# Mutating a minibinder against ribosomal protein uL22

The target is large ribosomal subunit protein uL22 from the Terrabacteria group: MEVKAVSKWVRTGPRKLRKYADLVRNEPISRARGLLHVHPSPAAKALLKALDSAVANAENNHNLDVEDLRIKALMVDGAMKIPRLKPRARGRADRFYHRSCHITVVVTDEA

The starting design is a 79-residue minibinder: SPEREEDLRLQRKGYDMFLEKFLAIKEAYQNGEISREEYERKKRLHAEIMEEIGEELPESDDYRELYDEYKGRLERLMQ

Predicted starting complex, target first:
């Protein structure tokens, strides 16, 4: 059985998140938590939070045991906010972009 | 403090898992189960993550000593 959670609008760049996703993909939940715990970065904490949401969904809504869960998929999609032009002296306009990501976590109890 | 000692214990476990994961990758490469290109990619990934951990360590000799121990072990495995 597969259980999904999506964490939207995570304020971290997709490159770093994908790095940690690659590290923990296909791992048992307990190992994934250990691997991410040594990483004090906001990206690792965001991934842990997304992982915990998927586990909570699996436990509460599907009665799955966390000890039987592993990470099936971790997908990181870049989410761009609408660009905003900022007027500059001398007539040049600059664009500001706020970067965020959506994290999709799929956990499973299947081997 | 008890909280700090527990955190260091959890960090040691996490470092152990990190090294075990890299060792498994190295063994897969030595057994011909993954390509040299894939092994080099995984090696770079692990090295980059280890560097990032070092950049963000709490200011404490205990955390630095633990990190230095495991960084050295990872480097030897990568040789």

The site on the target is mostly helical. It combines the hydrophobic side chains of L23, L35 and V38 with charged K16, K19, D22, E27 and R31, along with Y20, H37 and a loop carrying H39 and P40. The binder meets it with two helices: helix 1 lies along target R31 to V38, helix 2 covers target K19, Y20, D22 and the loop, and both reach target L23.

All structures and changes in binding described here are predictions, not measurements. Each variant is built on the best design so far, called the reference, and compared with it. Mutations are always in the binder.

## K21I/L45E

K21 in helix 1 rests against target L23 and L35, hydrogen-bonds to the L23 backbone and forms a salt bridge with E27. L45 in helix 2 lies against target K19 and D22. The variant underperforms badly in silico and yields no reliable bound structure. Isoleucine cannot make lysine's polar contacts, and glutamate may repel target D22, so either mutation could be responsible.

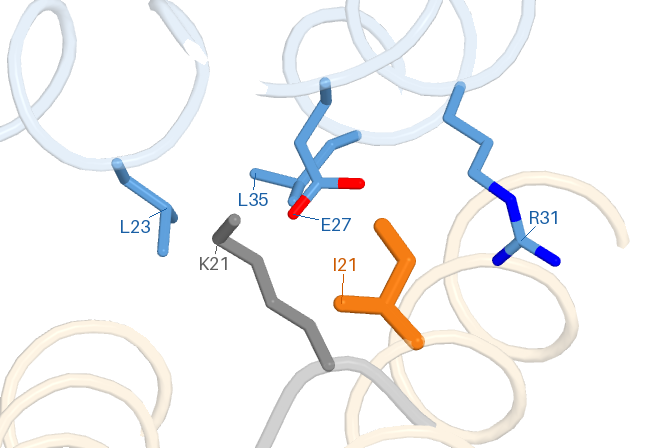
K21I beside target L23, E27, R31 and L35, with the old side chain in gray, the new one in orange and target residues in blue. Throughout, dashed lines are the polar contacts of just the one model drawn; a bond that most other predictions lack is treated as absent in the text.

## D7N/H46Q

D7 in helix 1 hydrogen-bonds to target H37, while H46 in helix 2 touches target L23. Predicted binding is about the same, and the starting design remains the reference. N7 has no lasting contact, Q46 only grazes target L23, and binder L10 and I53 lose touch with target H37 and V38, respectively. Neither original side chain appears essential.

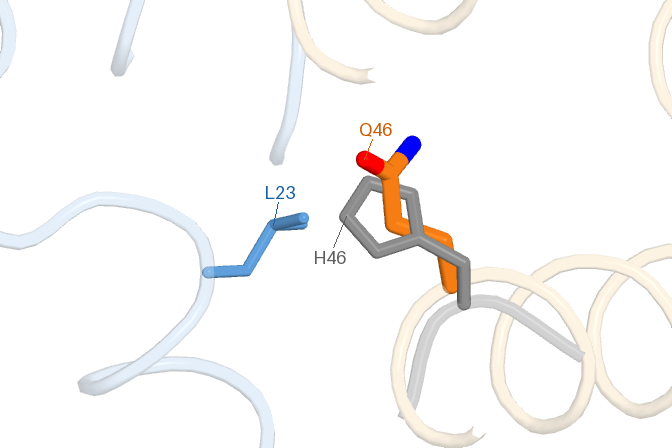
H46Q next to target L23.

## A24G

A24 sits in helix 1 without a stable target contact. The variant comes out level in the prediction and is not kept. Glycine makes no stable contact either, and although binder Y15 parts from target V38, position 24 seems to contribute little to the interface.

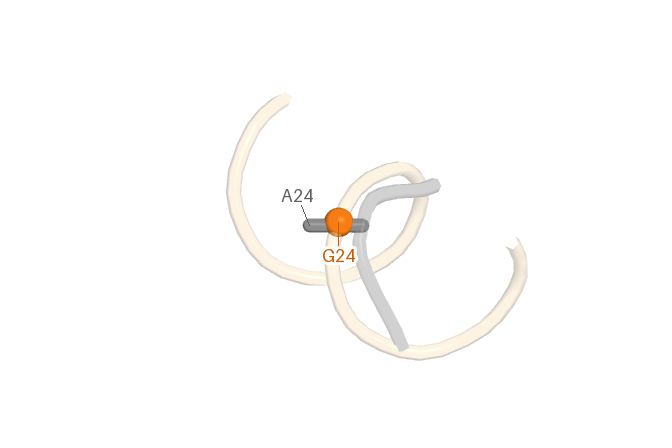
A24G, with no target residue near enough to be drawn.

## H46Y

This mutation puts a larger aromatic ring where H46 meets target L23. It leaves predicted binding essentially unchanged, so the reference keeps histidine. Tyrosine lies against the same leucine, and its extra bulk and hydroxyl apparently add nothing useful.

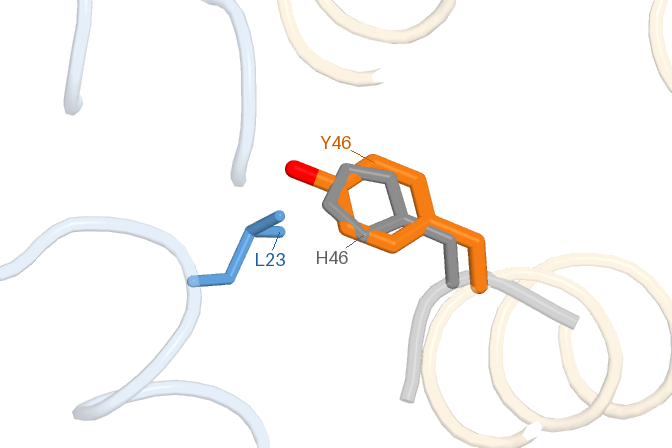
H46Y alongside target L23.

## M17L

M17 in helix 1 lies across target R31, G34 and L35. Leucine outperforms it in silico, and M17L joins the reference. The same target residues are contacted, so new partners do not explain the gain. A branched, less flexible hydrophobic side chain may simply settle more readily onto the surface that target G34 leaves open.

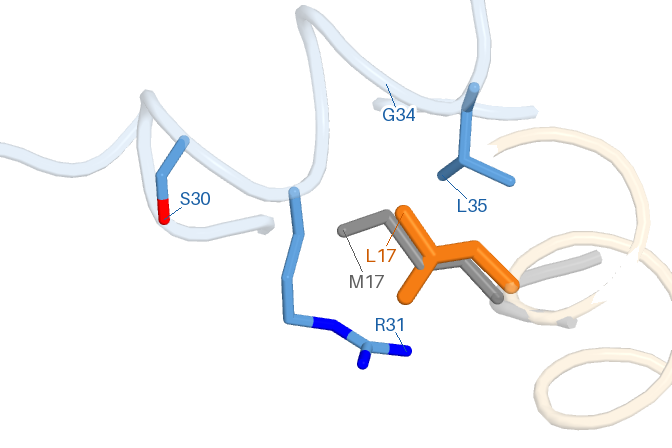
M17L among target S30, R31, G34 and L35.

## I49Q/E56R

In helix 2, I49 nestles against target K19, Y20 and L23, while E56 touches target P40 and S41 and hydrogen-bonds to the S41 backbone. The pair falls far behind the reference in the prediction, and the binder cannot be placed with confidence. A polar amide in a hydrophobic contact and a charge reversal beside the loop are both plausible causes.

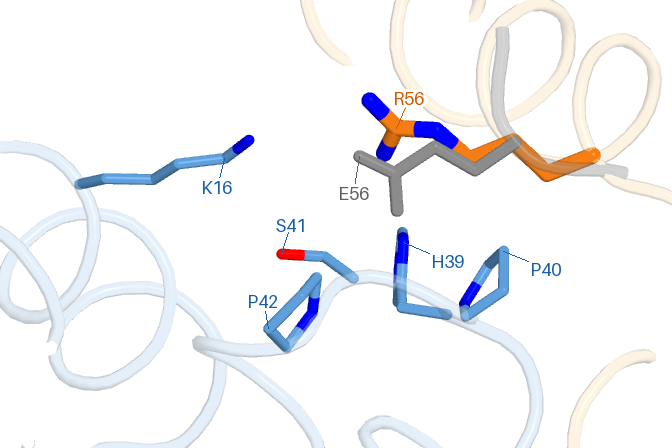
E56R with target K16, H39, P40, S41 and P42.

## I49G/E52N

I49 covers target K19, Y20 and L23. One turn along the helix, E52 forms a salt bridge with target K19, hydrogen-bonds to Y20 and touches H39. Replacing both is predicted to weaken binding severely, and no dependable complex emerges. Glycine removes the packing side chain and may loosen the helix, while asparagine removes the charge; their effects cannot be separated.

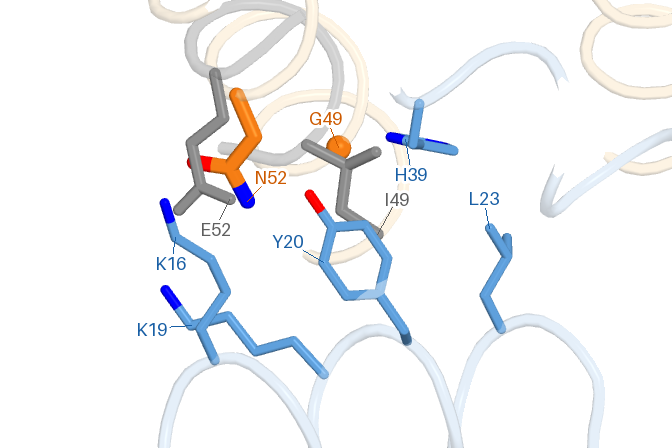
I49G and E52N facing target K16, K19, Y20, L23 and H39.

## L17T/I53H

L17 contacts target R31, G34 and L35, and I53 in helix 2 contacts target H39. The variant roughly ties with the reference in silico and is not carried forward.

T17 no longer reaches target G34, and binder L10 leaves target H37. H53, however, touches target V38, H39 and P40 and hydrogen-bonds to H39. Binder F18 and I49 also reach that histidine, and E56 pairs with target K16. Gains around the loop may offset losses along helix 1.

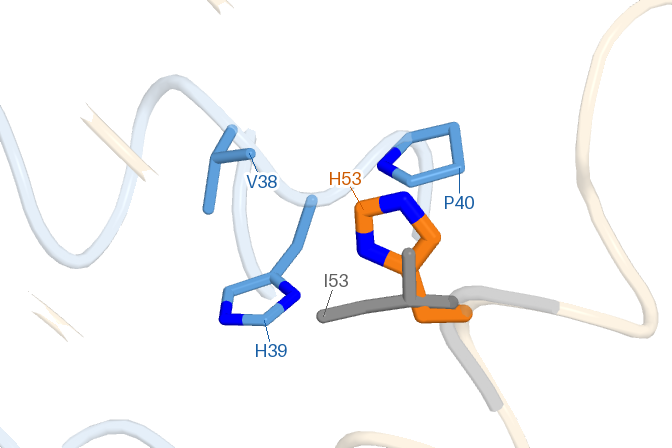
I53H near target V38, H39 and P40.

## H46R/E56K

Two basic residues replace H46, which meets target L23, and E56, which meets target P40 and S41. The variant underperforms by a wide margin in silico, with no trustworthy binding arrangement. Added positive charge may be unwelcome near target K16 and K19. This would agree with I49Q/E56R, though neither variant isolates position 56.

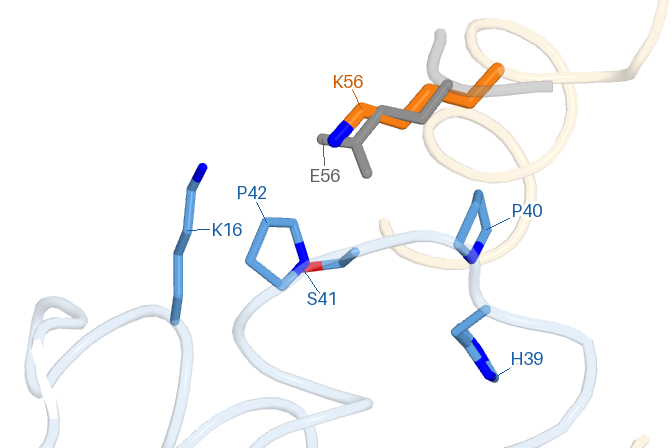
E56K beside target K16 and residues H39 to P42.

## Y15F/E56D

Y15 in helix 1 leans on target V38, and E56 lies against target P40 and S41, bonding to the latter's backbone. Together the mutations are predicted to strengthen binding greatly, and both enter the reference alongside M17L.

F15 keeps the contact with target V38, while D56 now touches and hydrogen-bonds to target H39. Binder F18 trades target L35 for V38. The shorter acid may suit the histidine, and phenylalanine may give the valine a more hydrophobic surround, but neither mutation can be credited alone.

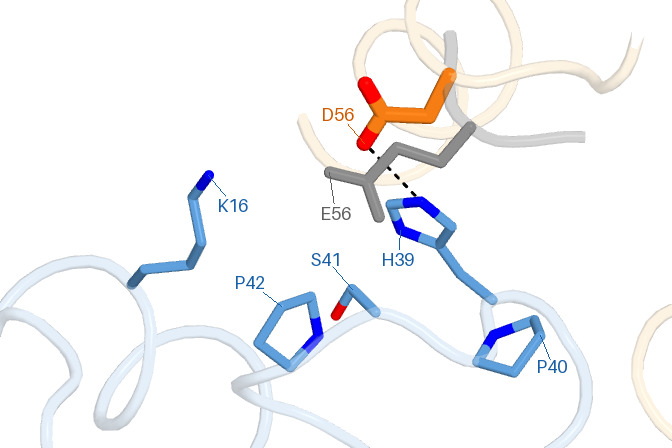
E56D shown with target K16, H39, P40, S41 and P42.

## L17K

L17 spans target R31, G34 and L35. With lysine there, the design comes out behind in the prediction, so leucine stays. K17 reaches the same residues, which suggests a chemical mismatch: it brings positive charge next to target R31 and onto a partly hydrophobic patch.

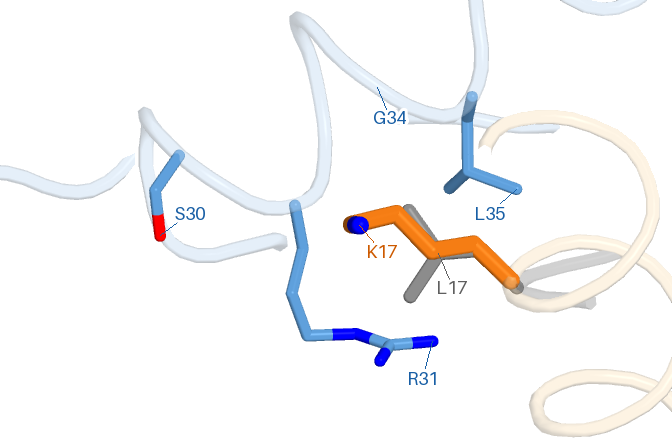
L17K opposite target S30, R31, G34 and L35.

## H46F/E55R

In the current reference, H46 only brushes target L23, and E55, also in helix 2, has no persistent target contact. The variant comes out ahead in the prediction and becomes the reference.

F46 rests against target L23, while R55 still has no steady partner. Binder E52 gains a salt bridge to target K16 and contact with H39, as binder E48 loses its bridge to target K19. Better hydrophobic packing is plausible, but H46Y made no difference earlier, and an indirect effect of R55 remains possible.

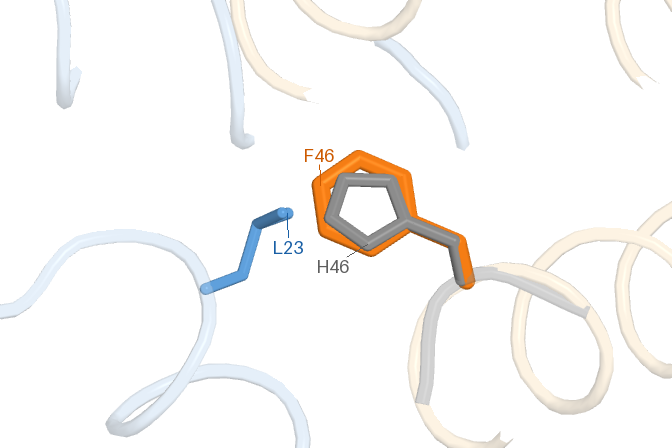
H46F adjacent to target L23.

## Q11I/E52D

Q11 in helix 1 now touches target V38 and hydrogen-bonds to its backbone. E52 bridges target K16 and K19, hydrogen-bonds to Y20 and contacts H39. These mutations are predicted to weaken binding sharply.

I11 scarcely reaches target V38, and D52 keeps only the bridge to target K19. Binder D56 picks up target P40, but other links go, including binder R41's salt bridge and K21's backbone hydrogen bond. The missing amide, the shorter acid or both probably account for the loss.

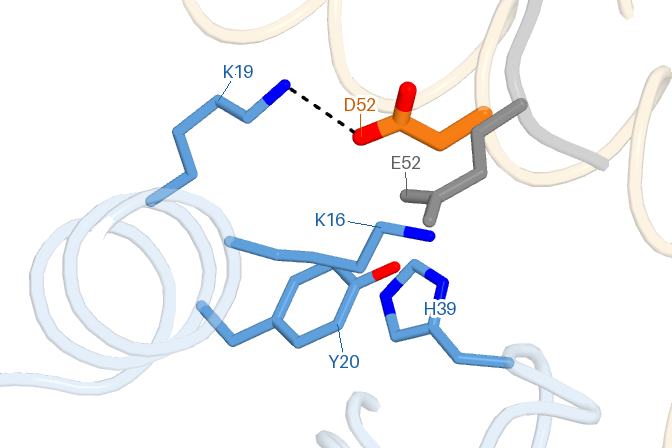
E52D among target K16, K19, Y20 and H39.

## I53R

I53 sits against target V38 and H39. Arginine underperforms it heavily in silico. R53 retains both contacts, adds target P40 and hydrogen-bonds to the V38 backbone, yet binder Q11 loses its own bond to that backbone and D56 loses its bond to target H39. Binder F18 also shifts from target V38 back to L35. The long, charged side chain seems to gain contacts at its neighbors' expense.

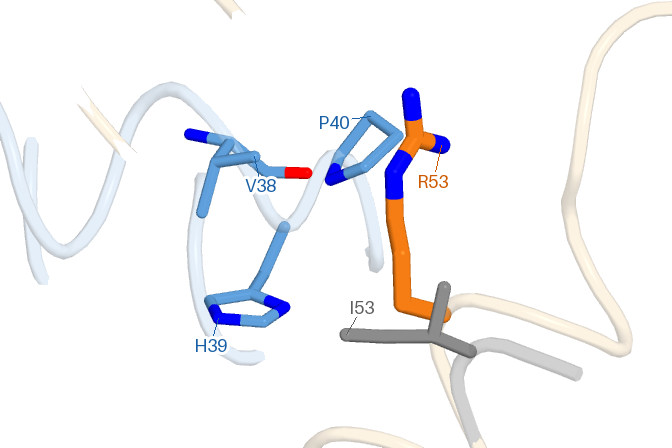
I53R next to target V38, H39 and P40.

## L45K

L45 lies over target K19 and D22. The lysine variant trails the reference in the prediction. K45 forms a salt bridge with target D22, but binder R41 loses its bridge to the same aspartate, and I49 comes away from target L23. The mutation appears to exchange one ion pair for another while giving up packing.

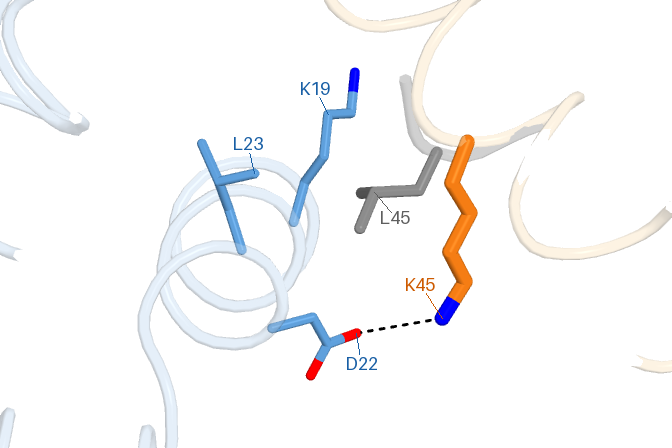
L45K facing target K19, D22 and L23.

## Q11D/F15I

Q11 and F15 both contact target V38, with Q11 also bonding to its backbone. Predicted binding is much weaker than for the reference. I15 still meets the valine, but D11 only skims target H37 and V38. Binder E52 loses target K16 and H39, although E48 regains its bridge to target K19. The lost Q11 hydrogen bond is a likely contributor, as is the missing aromatic ring.

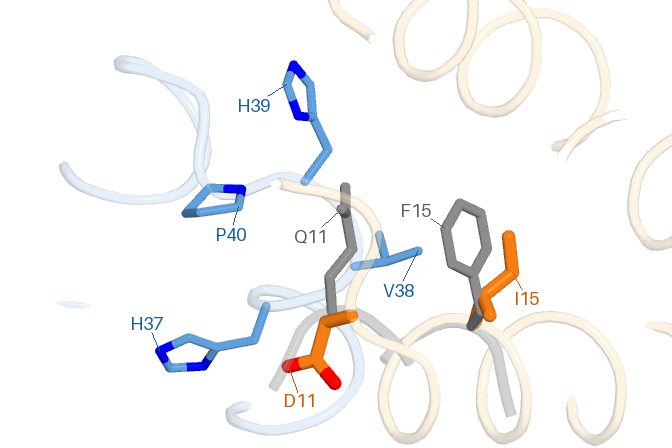
Q11D and F15I near target H37, V38, H39 and P40.

## F18Y/I53K

F18 in helix 1 touches target L23 and V38, and I53 touches target V38 and H39. The variant lands far behind in the prediction.

Y18 contacts target L23 and L35, and K53 hydrogen-bonds to the target V38 backbone. Binder Q11 loses its hold on that valine, and E52 its bridge to target K16. The resemblance to I53R suggests that a basic residue at 53 displaces Q11, though the new hydroxyl at 18 may also cost something.

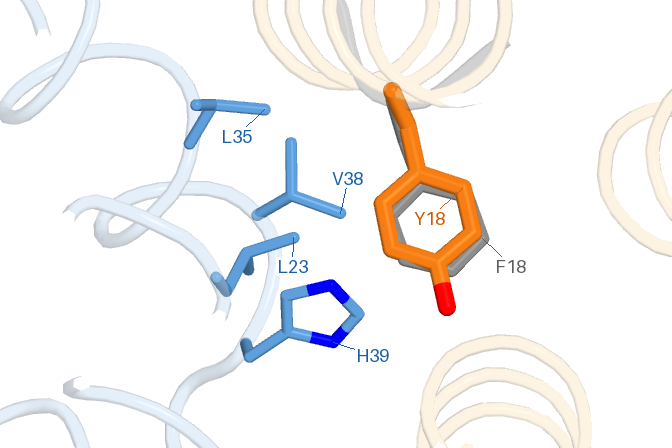
F18Y with target L23, L35, V38 and H39.

## L17S/R41Q

L17 rests on target G34 and L35 in this reference, and R41 in helix 2 pairs with target D22. The variant underperforms markedly in silico, leaving the reference unchanged. S17 touches only target L35, and Q41 finds no stable partner. Reduced hydrophobic cover and the lost salt bridge could each contribute to the large drop.

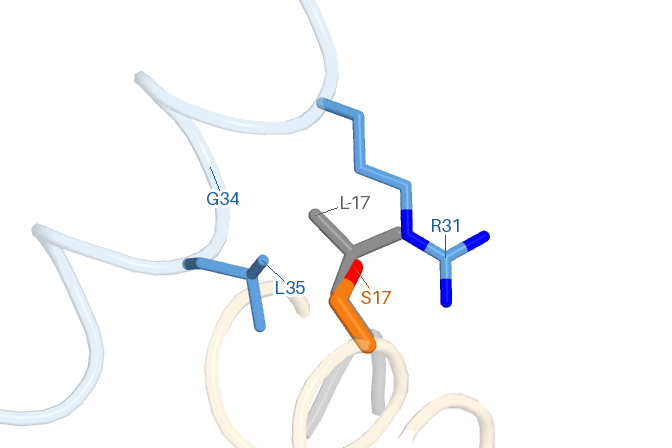
L17S beside target R31, G34 and L35.

## The final design: Y15F/M17L/H46F/E55R/E56D

The best design overall is: SPEREEDLRLQRKGFDLFLEKFLAIKEAYQNGEISREEYERKKRLFAEIMEEIGRDLPESDDYRELYDEYKGRLERLMQ

It comes out far ahead of the starting design in the prediction, and its interface is modelled with confidence.

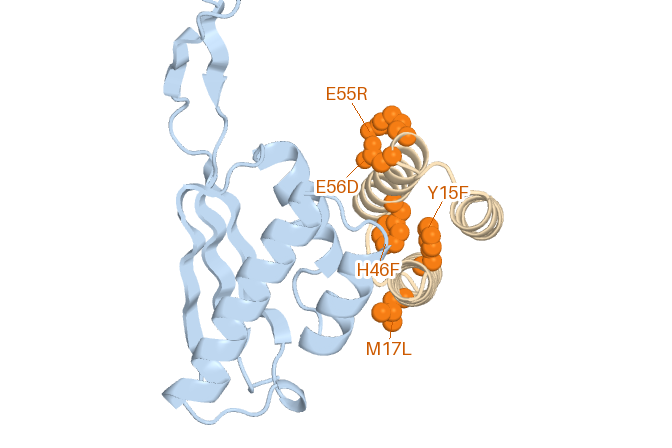
The whole final complex, with the target in pale blue, the binder in pale orange and the side chains of Y15F/M17L/H46F/E55R/E56D as orange spheres.

## What this target wants from a binder

The predictions favor hydrophobic cover over target L23, L35 and V38, supplied by binder F15, L17, F18, F46, I49 and I53, with L45 alongside. Leucine at 17 is the only gain traced to a single mutation. Position 46 tolerates several uncharged side chains, and 53 accepts histidine as well as isoleucine, at least in the company of L17T.

Around this core, the predictions favor polar side chains of suitable reach: glutamine at 11 for the target V38 backbone, glutamate at 52 for target K16, K19 and Y20, and aspartate at 56 for target H39. Binder E20, K21 and R41 complement target R31, E27 and D22, respectively. These preferences are less certain, since they rest on modelled contacts and paired mutations.

The clearest thing to avoid is positive charge at binder positions 17, 45 and 53, where single mutations weaken predicted binding. Paired mutations also argue against basic residues at 56, small or polar residues at 49, and shorter side chains at 11 and 52. A new hydrogen bond or salt bridge earns no predicted advantage here when it takes its partner from an existing one.